A tyrosine on one of the target's strands is the landmark of this site, with the starting binder's side chains gathered around its ring. The target is a lipocalin-like protein from Maribacter, possibly a single domain of it, and the binder is a helical minibinder of 79 residues. All structures and binding effects here are computed by a model, not measured.

Target: MKISISILLLFFLTCQKDDVFYDTPIDETGIVGEWLLKETYISPGGETDWKDVAEGHMYLFRSDGSFQKTATATTPGQTGDYEINENELILYVNNDTAKDTLGFNANFNDVKTILTLSPTYPNMCIEGCYYRYKKQ

Starting binder: QLEITIIFIKIRIEIRKFFQKKKEEVKKKMKEEEEENPGKNPEKMRELKRELNSLIVAKHEILTKVTKLHIETLIELNQ

Folding the sequences together gives this model.
């Protein structure tokens, strides 16, 4: 079903004329807003438990395609642009000389209040790494 | 299997990186044109908008073909 819906969207987009810019509508995904990291699941190999995060970072995703990630005590913040298509979230992170690219599998719960990210690029966590965010 | 899926994820992301870079280059030209000649060269601005639209269309077409190939590869391997 998702593949069929995506194909239809691409056909509609490719039929549009020169005066219209078409990219995937960001608002349809539910990602726009503020998302606080609440739990992590990082397997060393085998099953483990979700761990609470006391001072998690936050992602802000804007409808104009920009994002921010807040700084924590141990990590600096980030800014940049993003793209989301189906379950693919791509962050184009600003740095001093170039953009770094980070890819994630992004899964929402049905009501779009929980977002689970799992890194796919540049490295995929084979044993399972999941970062659970709650919408603020 | 998993190895094939990892390869296709990397291919899709490299394609998106390429088109993101090209889109940013066109947007930079549009910003420079508007700052240098505000509203005075509408044909140049239309040309840049057409270029941007062409990049969006090309990205979608290529990603569609890559996704189709990914699916076909998984089906072939399942036999």

That tyrosine is Tyr121, and the binder's first helix meets it through Lys10, Ile13, Glu14 and Lys17. The same helix reaches the target's Met124 and Ile126 near one end and its acidic Asp81, Glu83 and Glu88 farther along. The second helix lies by a target loop carrying Phe21 and Asp23. Each round mutates the baseline, the best design so far.

## Round 1: positions 13, 16 and 24

I13W+R16Y+E24M is a poorer predicted binder than the start. In the baseline, Ile13 rests against the target's Ile90 and Tyr121, while Arg16 pairs with target Glu83 and Glu88, and Glu24 with target Lys99. The variant cannot be placed reliably, so lost charge pairs and a bulky tryptophan are only possible causes.

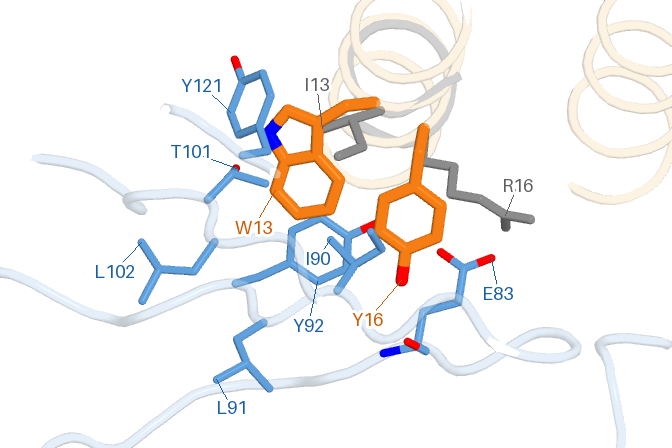
R16Y and I13W overlaid on the baseline pose near Glu83, Ile90 and Tyr121, with old side chains gray, new ones orange and target residues blue. Throughout, dashed lines are the polar contacts of just the one model drawn; the text follows the consensus of the predictions, so the two can differ.

## Round 2: positions 9, 16 and 20

I9V+R16M+Q20Y is predicted to strengthen binding and becomes the baseline. Val9 keeps the contact with target Thr120 and adds Met124. Met16 trades arginine's salt bridges for packing against the target's Glu88 and Ile90. Where Gln20 only leaned on target Tyr92, Tyr20 also lies against Asp81 and Lys99 and hydrogen bonds to both.

Nearby, the binder's Lys23 gains a salt bridge to target Glu83, while its Glu24 lets go of Lys99. Tyrosine's mix of flat ring and polar tip looks well suited here, but no mutation can take sole credit.

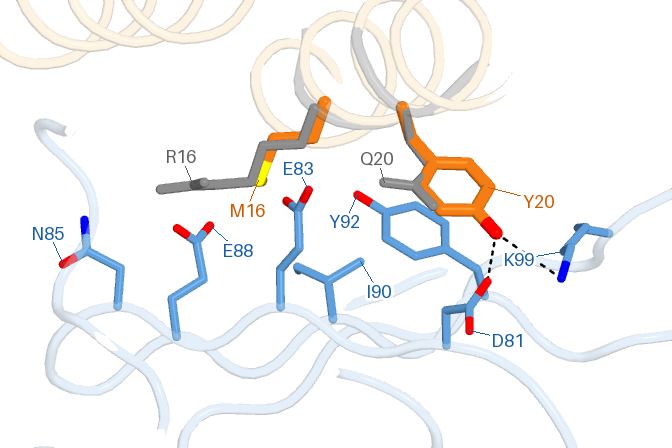
R16M and Q20Y beside target Asp81, Glu88, Ile90, Tyr92 and Lys99.

## Round 3: positions 6, 16 and 59

I6Y+M16A+K59I is predicted to weaken binding sharply, and the model finds no dependable binding mode. Tyrosine enlarges the side chain facing target Met124, alanine removes most of the one covering Ile90, and isoleucine cannot reproduce Lys59's salt bridges to target Asp23 and Glu83. Any of these could contribute.

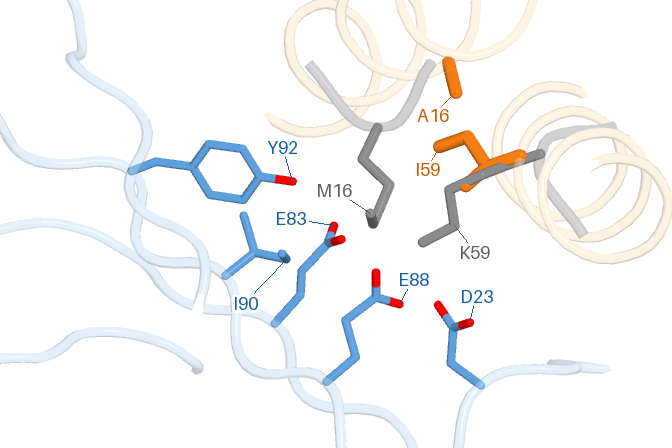
M16A and K59I overlaid on the baseline pose near target Asp23, Glu83 and Ile90.

## Round 4: positions 9, 13 and 20

V9S+I13A+Y20H gives a much poorer predicted binder, with an uncertain placement. All three side chains shrink: Val9 beside the target's Thr120 and Met124, Ile13 beside Ile90, Thr101 and Tyr121, and Tyr20 beside Asp81 and Lys99. Losing so much packing surface along one helix is a plausible cause.

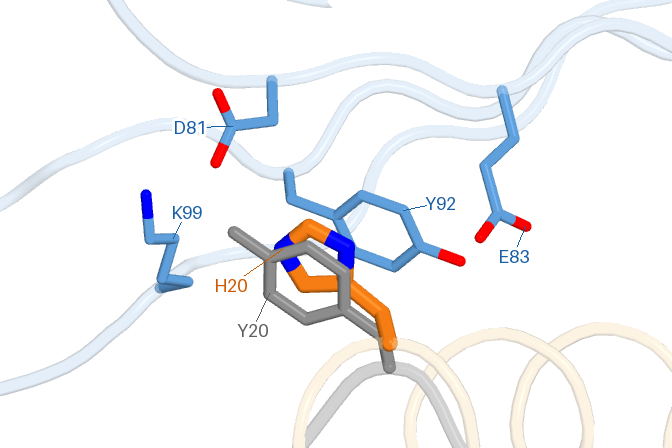
Y20H overlaid on the baseline pose near target Asp81, Tyr92 and Lys99.

## Round 5: positions 9, 16 and 24

With V9A+M16N+E24L, predicted binding weakens. Ala9 only grazes the target's Thr120 and Met124. Asn16 keeps target Ile90 and adds a backbone hydrogen bond with Tyr92, but loses Glu88. Leu24 removes a negative charge near target Asp81 without making a lasting contact. Thinner packing seems to outweigh the polar gains.

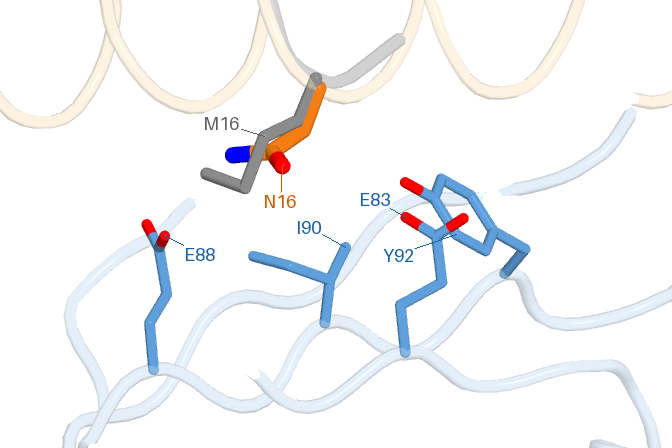
M16N near target Glu88, Ile90 and Tyr92, with the old binder overlaid on the new pose.

## Round 6: position 59

K59E alone makes a far poorer predicted binder, one the model cannot dock with confidence. Lys59 bridges the target's Asp23 and Glu83 from the second helix. Glutamate would replace that attraction with repulsion, which suggests that this acidic pair wants a positive partner.

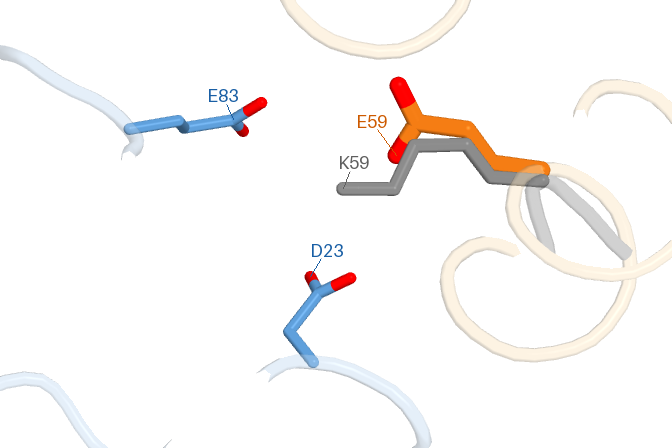
K59E overlaid on the baseline pose beside target Asp23 and Glu83.

## Round 7: positions 2 and 16

L2F+M16Y is predicted to strengthen binding greatly, and both mutations carry forward. Phe2 keeps leucine's contact with target Ile126 and adds Met124. Tyr16 retains methionine's packing against the target's Glu88 and Ile90, extends it to Glu83, hydrogen bonds to Glu88 and makes a backbone hydrogen bond with Tyr92.

The binder shifts, taking its Ile6 and Val9 off Met124 and its Ile13 off Ile90, and bringing Val9 to Tyr121. Tyrosine plausibly suits a patch that is part greasy and part acidic. Its presence in round 1 shows, though, that it does not guarantee a gain in every combination.

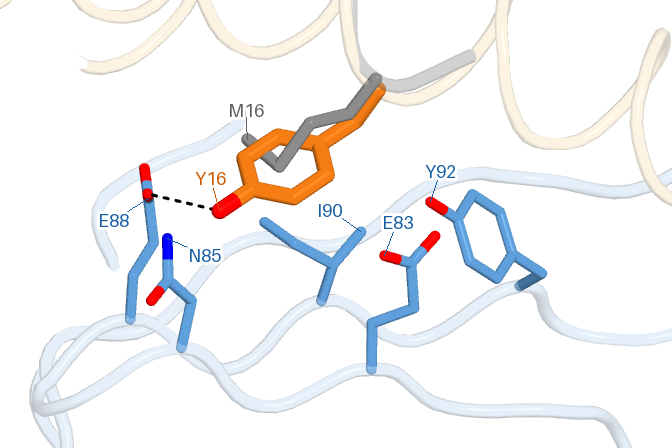
M16Y near target Glu83, Glu88, Ile90 and Tyr92, with the old binder overlaid on the new pose.

## Round 8: position 13

I13F is a poorer predicted binder. Ile13 sits against the target's Thr101 and Tyr121, whereas phenylalanine keeps Tyr121 and reaches Glu88, Ile90 and Gly103. The binder moves and gains hydrogen bonds to Tyr121, but its Phe2 leaves Met124 and its Tyr16 loses the bond with Tyr92. The ring may be too large for the existing fit.

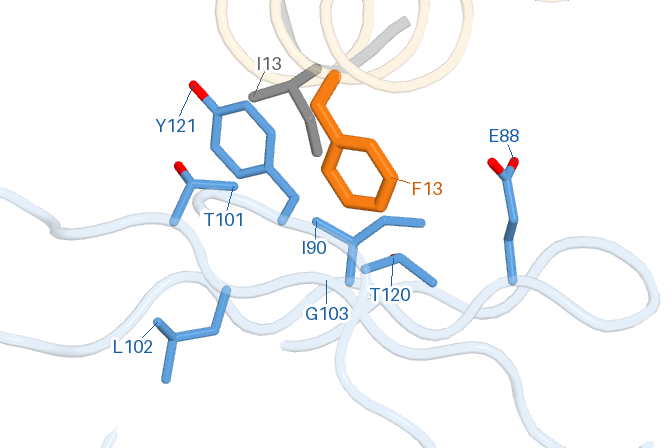
I13F among target Ile90, Thr101, Gly103 and Tyr121.

## Round 9: position 57

V57A yields a better predicted binder and is kept as the baseline. On the second helix, Val57 only brushes the target's Asp19 and Phe21, and alanine brushes just Phe21. These faint contacts do not explain the gain.

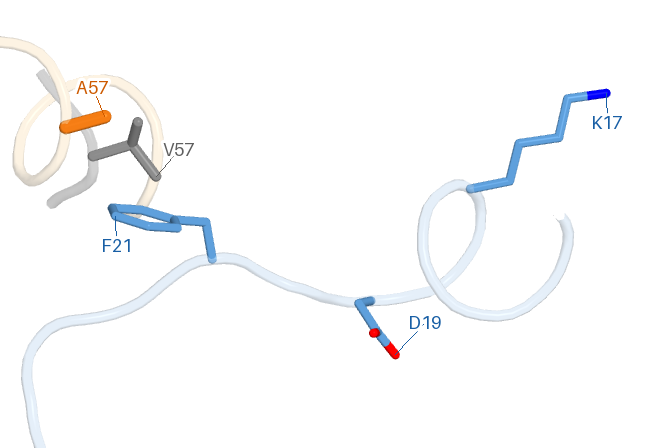
V57A near target Asp19 and Phe21.

## Round 10: positions 16, 24 and 59

Y16R+E24H+K59H is predicted to weaken binding severely, leaving no trustworthy complex. Arginine removes the ring on target Ile90 and the hydroxyl that now bonds to Asn85 and Glu88. Histidine, mostly neutral, is a doubtful substitute for Lys59 between target Asp23 and Glu83. Any relief from removing Glu24's charge near target Asp81 does not compensate.

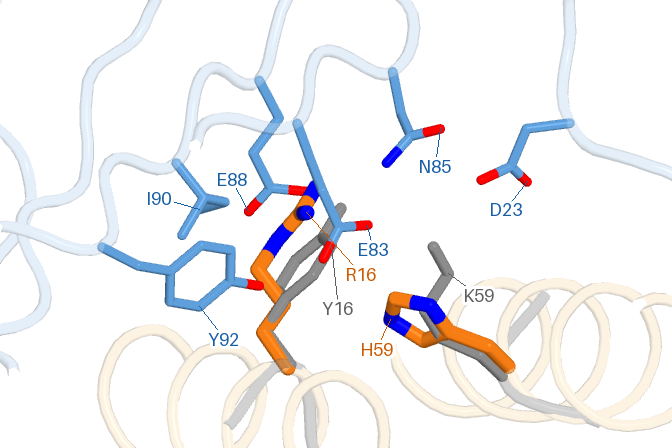
Y16R and K59H overlaid on the baseline pose near target Asp23, Glu83, Asn85 and Glu88.

## Round 11: positions 20 and 57

Y20F+A57I produces a much poorer predicted binder. Phe20 still lies against the target's Asp81, Tyr92 and Lys99, but without a hydroxyl it loses the hydrogen bonds to Asp81 and Lys99. Ile57 finds no stable partner, and the binder shifts. The hydroxyl is a likely factor, though the second mutation prevents a clean verdict.

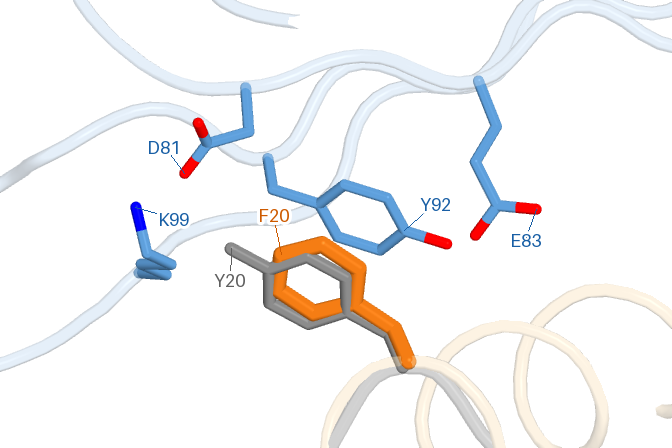
Y20F near target Asp81, Tyr92 and Lys99, with the old binder overlaid on the new pose.

## Round 12: positions 20, 23 and 53

Y20Q+K23R+N53R weakens predicted binding. Gln20 touches only target Tyr92, giving up Asp81 and Lys99. Arg23 preserves lysine's salt bridge to target Glu83, and Arg53 meets target Tyr22 where asparagine met Phe21. The clearest loss of contact is again at position 20.

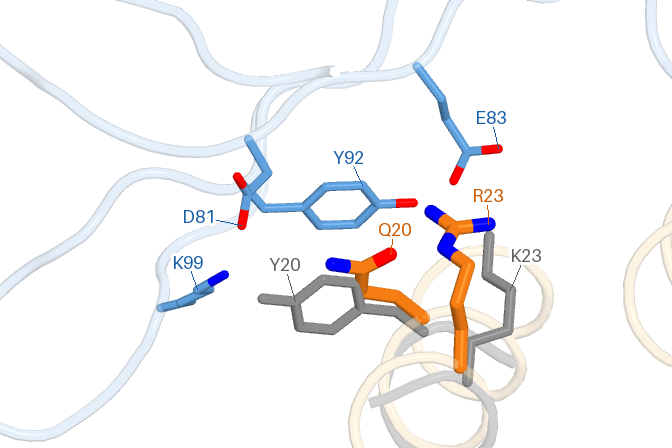
Y20Q and K23R near target Asp81, Glu83 and Lys99, with the old binder overlaid on the new pose.

## Round 13: positions 2 and 23

F2V+K23R leaves predicted binding about the same, so the baseline stands. Val2 holds target Ile126 but drops Met124, which the binder's Ile6 and Val9 pick up as it shifts. Arg23 still pairs with target Glu83. Neighboring hydrophobic side chains seem able to cover for the missing ring.

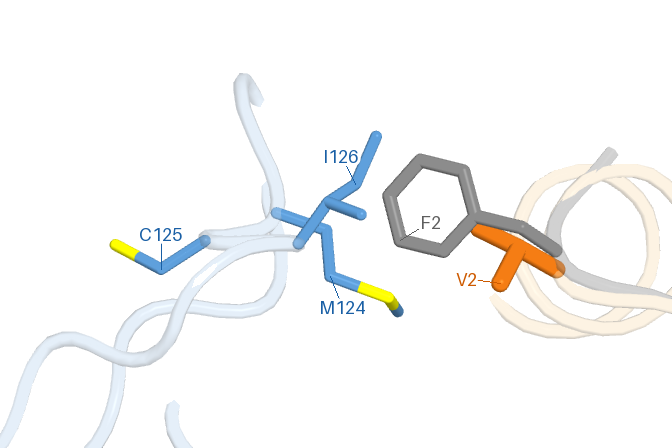
F2V beside target Met124 and Ile126.

## Round 14: positions 53 and 57

N53I+A57M makes a poorer predicted binder. Ile53 loses asparagine's contact with target Phe21, and Met57 merely skims the target's Phe11 and Phe12. The binder shifts, and its Lys59 parts from target Asp23. The added hydrophobic bulk finds no firm purchase and may unsettle that salt bridge.

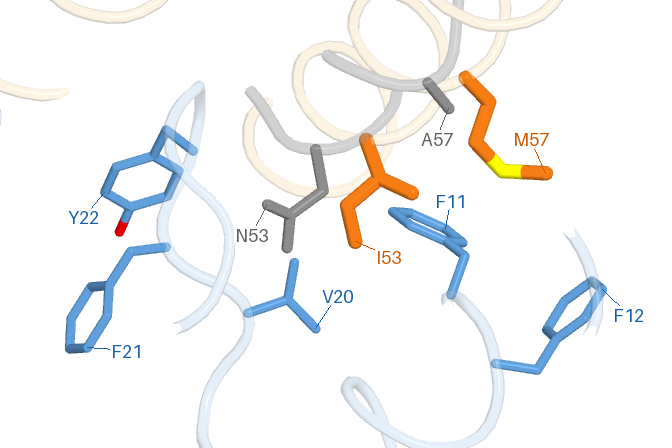
N53I and A57M near target Phe11, Phe12 and Phe21.

## Round 15: position 13

On its own, I13S is predicted to weaken binding drastically, and the binder's placement becomes unreliable. A small polar serine cannot supply isoleucine's nonpolar surface against the target's Thr101 and Tyr121. Taken with the alanine, phenylalanine and tryptophan variants, this points to a need for a medium-sized hydrophobic side chain.

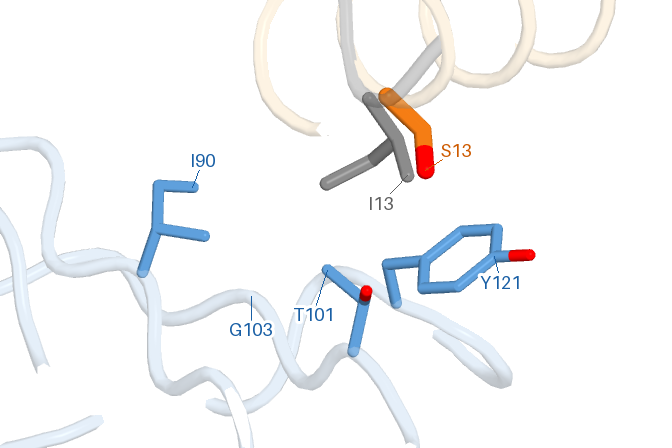
I13S overlaid on the baseline pose near target Thr101 and Tyr121.

## Round 16: positions 17 and 57

K17L+A57W is a far poorer predicted binder, with no credible docked structure. Leucine shortens and neutralizes the lysine lying against target Thr101, while tryptophan puts a large ring system where alanine scarcely reached target Phe21. Their effects cannot be separated.

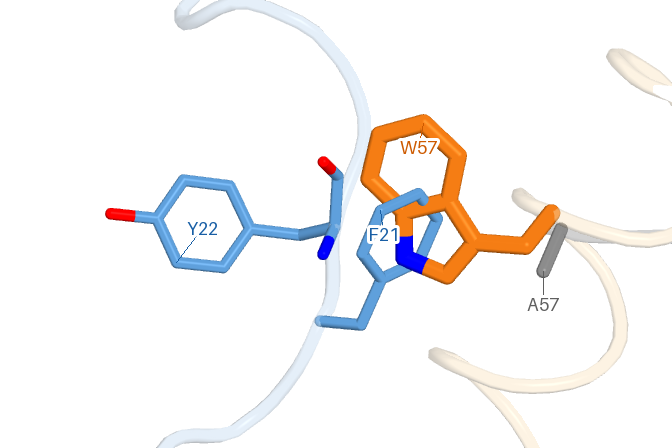
A57W overlaid on the baseline pose near target Phe21 and Tyr22.

## Round 17: positions 2 and 56

F2L+I56Q brings little change in predicted binding and is not adopted. Leu2 keeps target Ile126 and releases Met124, which the binder's Val9 takes up after a shift. Gln56 turns a glancing contact with the target loop into a hydrogen bond to Asp23. Position 2 again appears tolerant, hinting that Tyr16 supplied much of round 7's gain.

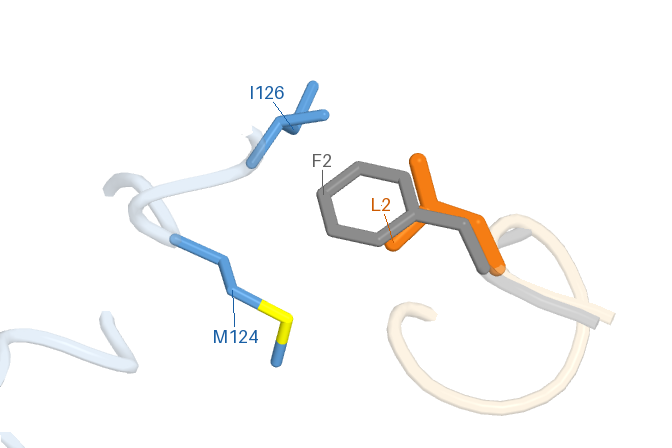
F2L beside target Met124 and Ile126, with the old binder overlaid on the new pose.

## Round 18: positions 23 and 57

With K23R+A57Q, predicted binding holds roughly steady and the baseline stays. Arg23 maintains the salt bridge to target Glu83, and Gln57 grazes target Tyr22 instead of Phe21. Since glutamine is tolerated here, size alone is unlikely to explain the behavior of position 57.

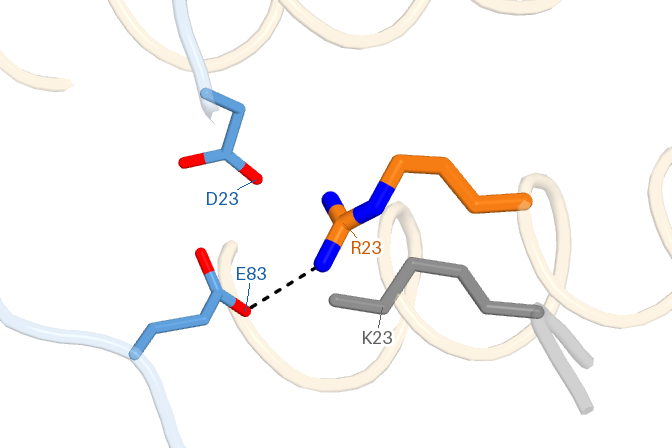
K23R near target Asp23 and Glu83.

## Round 19: position 13

I13F, now on the baseline carrying Ala57, is predicted to weaken binding. Phe13 keeps the target's Thr101 and Tyr121 and adds Glu88, Ile90 and Gly103. The binder shifts, its Lys17 bonding to target Tyr121 and its Lys23 to target Asp23. These extra contacts do not explain the decline, but the repeated shift suggests an awkward fit.

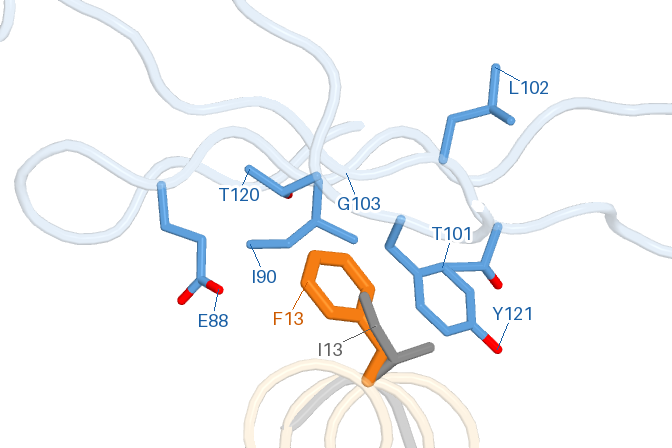
I13F among target Glu88, Ile90, Thr101 and Tyr121.

## What this target wants

The best design is the round 9 baseline, L2F+I9V+R16Y+Q20Y+V57A relative to the start. It is a far better predicted binder, with a confidently modelled interface.

Final binder: QFEITIIFVKIRIEIYKFFYKKKEEVKKKMKEEEEENPGKNPEKMRELKRELNSLIAAKHEILTKVTKLHIETLIELNQ

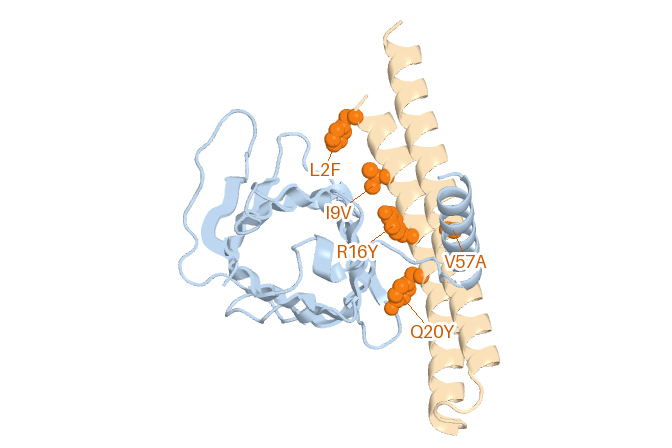
The final complex, with the target pale blue, the binder pale orange and side chains that differ from the start as orange spheres.

The predictions favor a first helix that presents Ile13 to the target's Thr101 and Tyr121, followed by tyrosines that combine packing with hydrogen bonding. Tyr16 covers target Ile90 and bonds to Asn85 and Glu88, while Tyr20 lies on target Tyr92 and bonds to Asp81 and Lys99. Val9 supports them at target Thr120 and Tyr121, and position 2 appears to accept several hydrophobic side chains against target Ile126.

They also favor positive charge facing the target's acids: Lys59 between Asp23 and Glu83, and lysine or arginine at position 23 near Glu83. Alanine is the preferred residue at position 57, for reasons the contacts leave open.

The changes they disfavor most clearly are a negative charge at position 59 and a small polar or aromatic residue at 13. On evidence from combined mutations, they also argue against replacing either tyrosine or adding hydrophobic bulk at 57.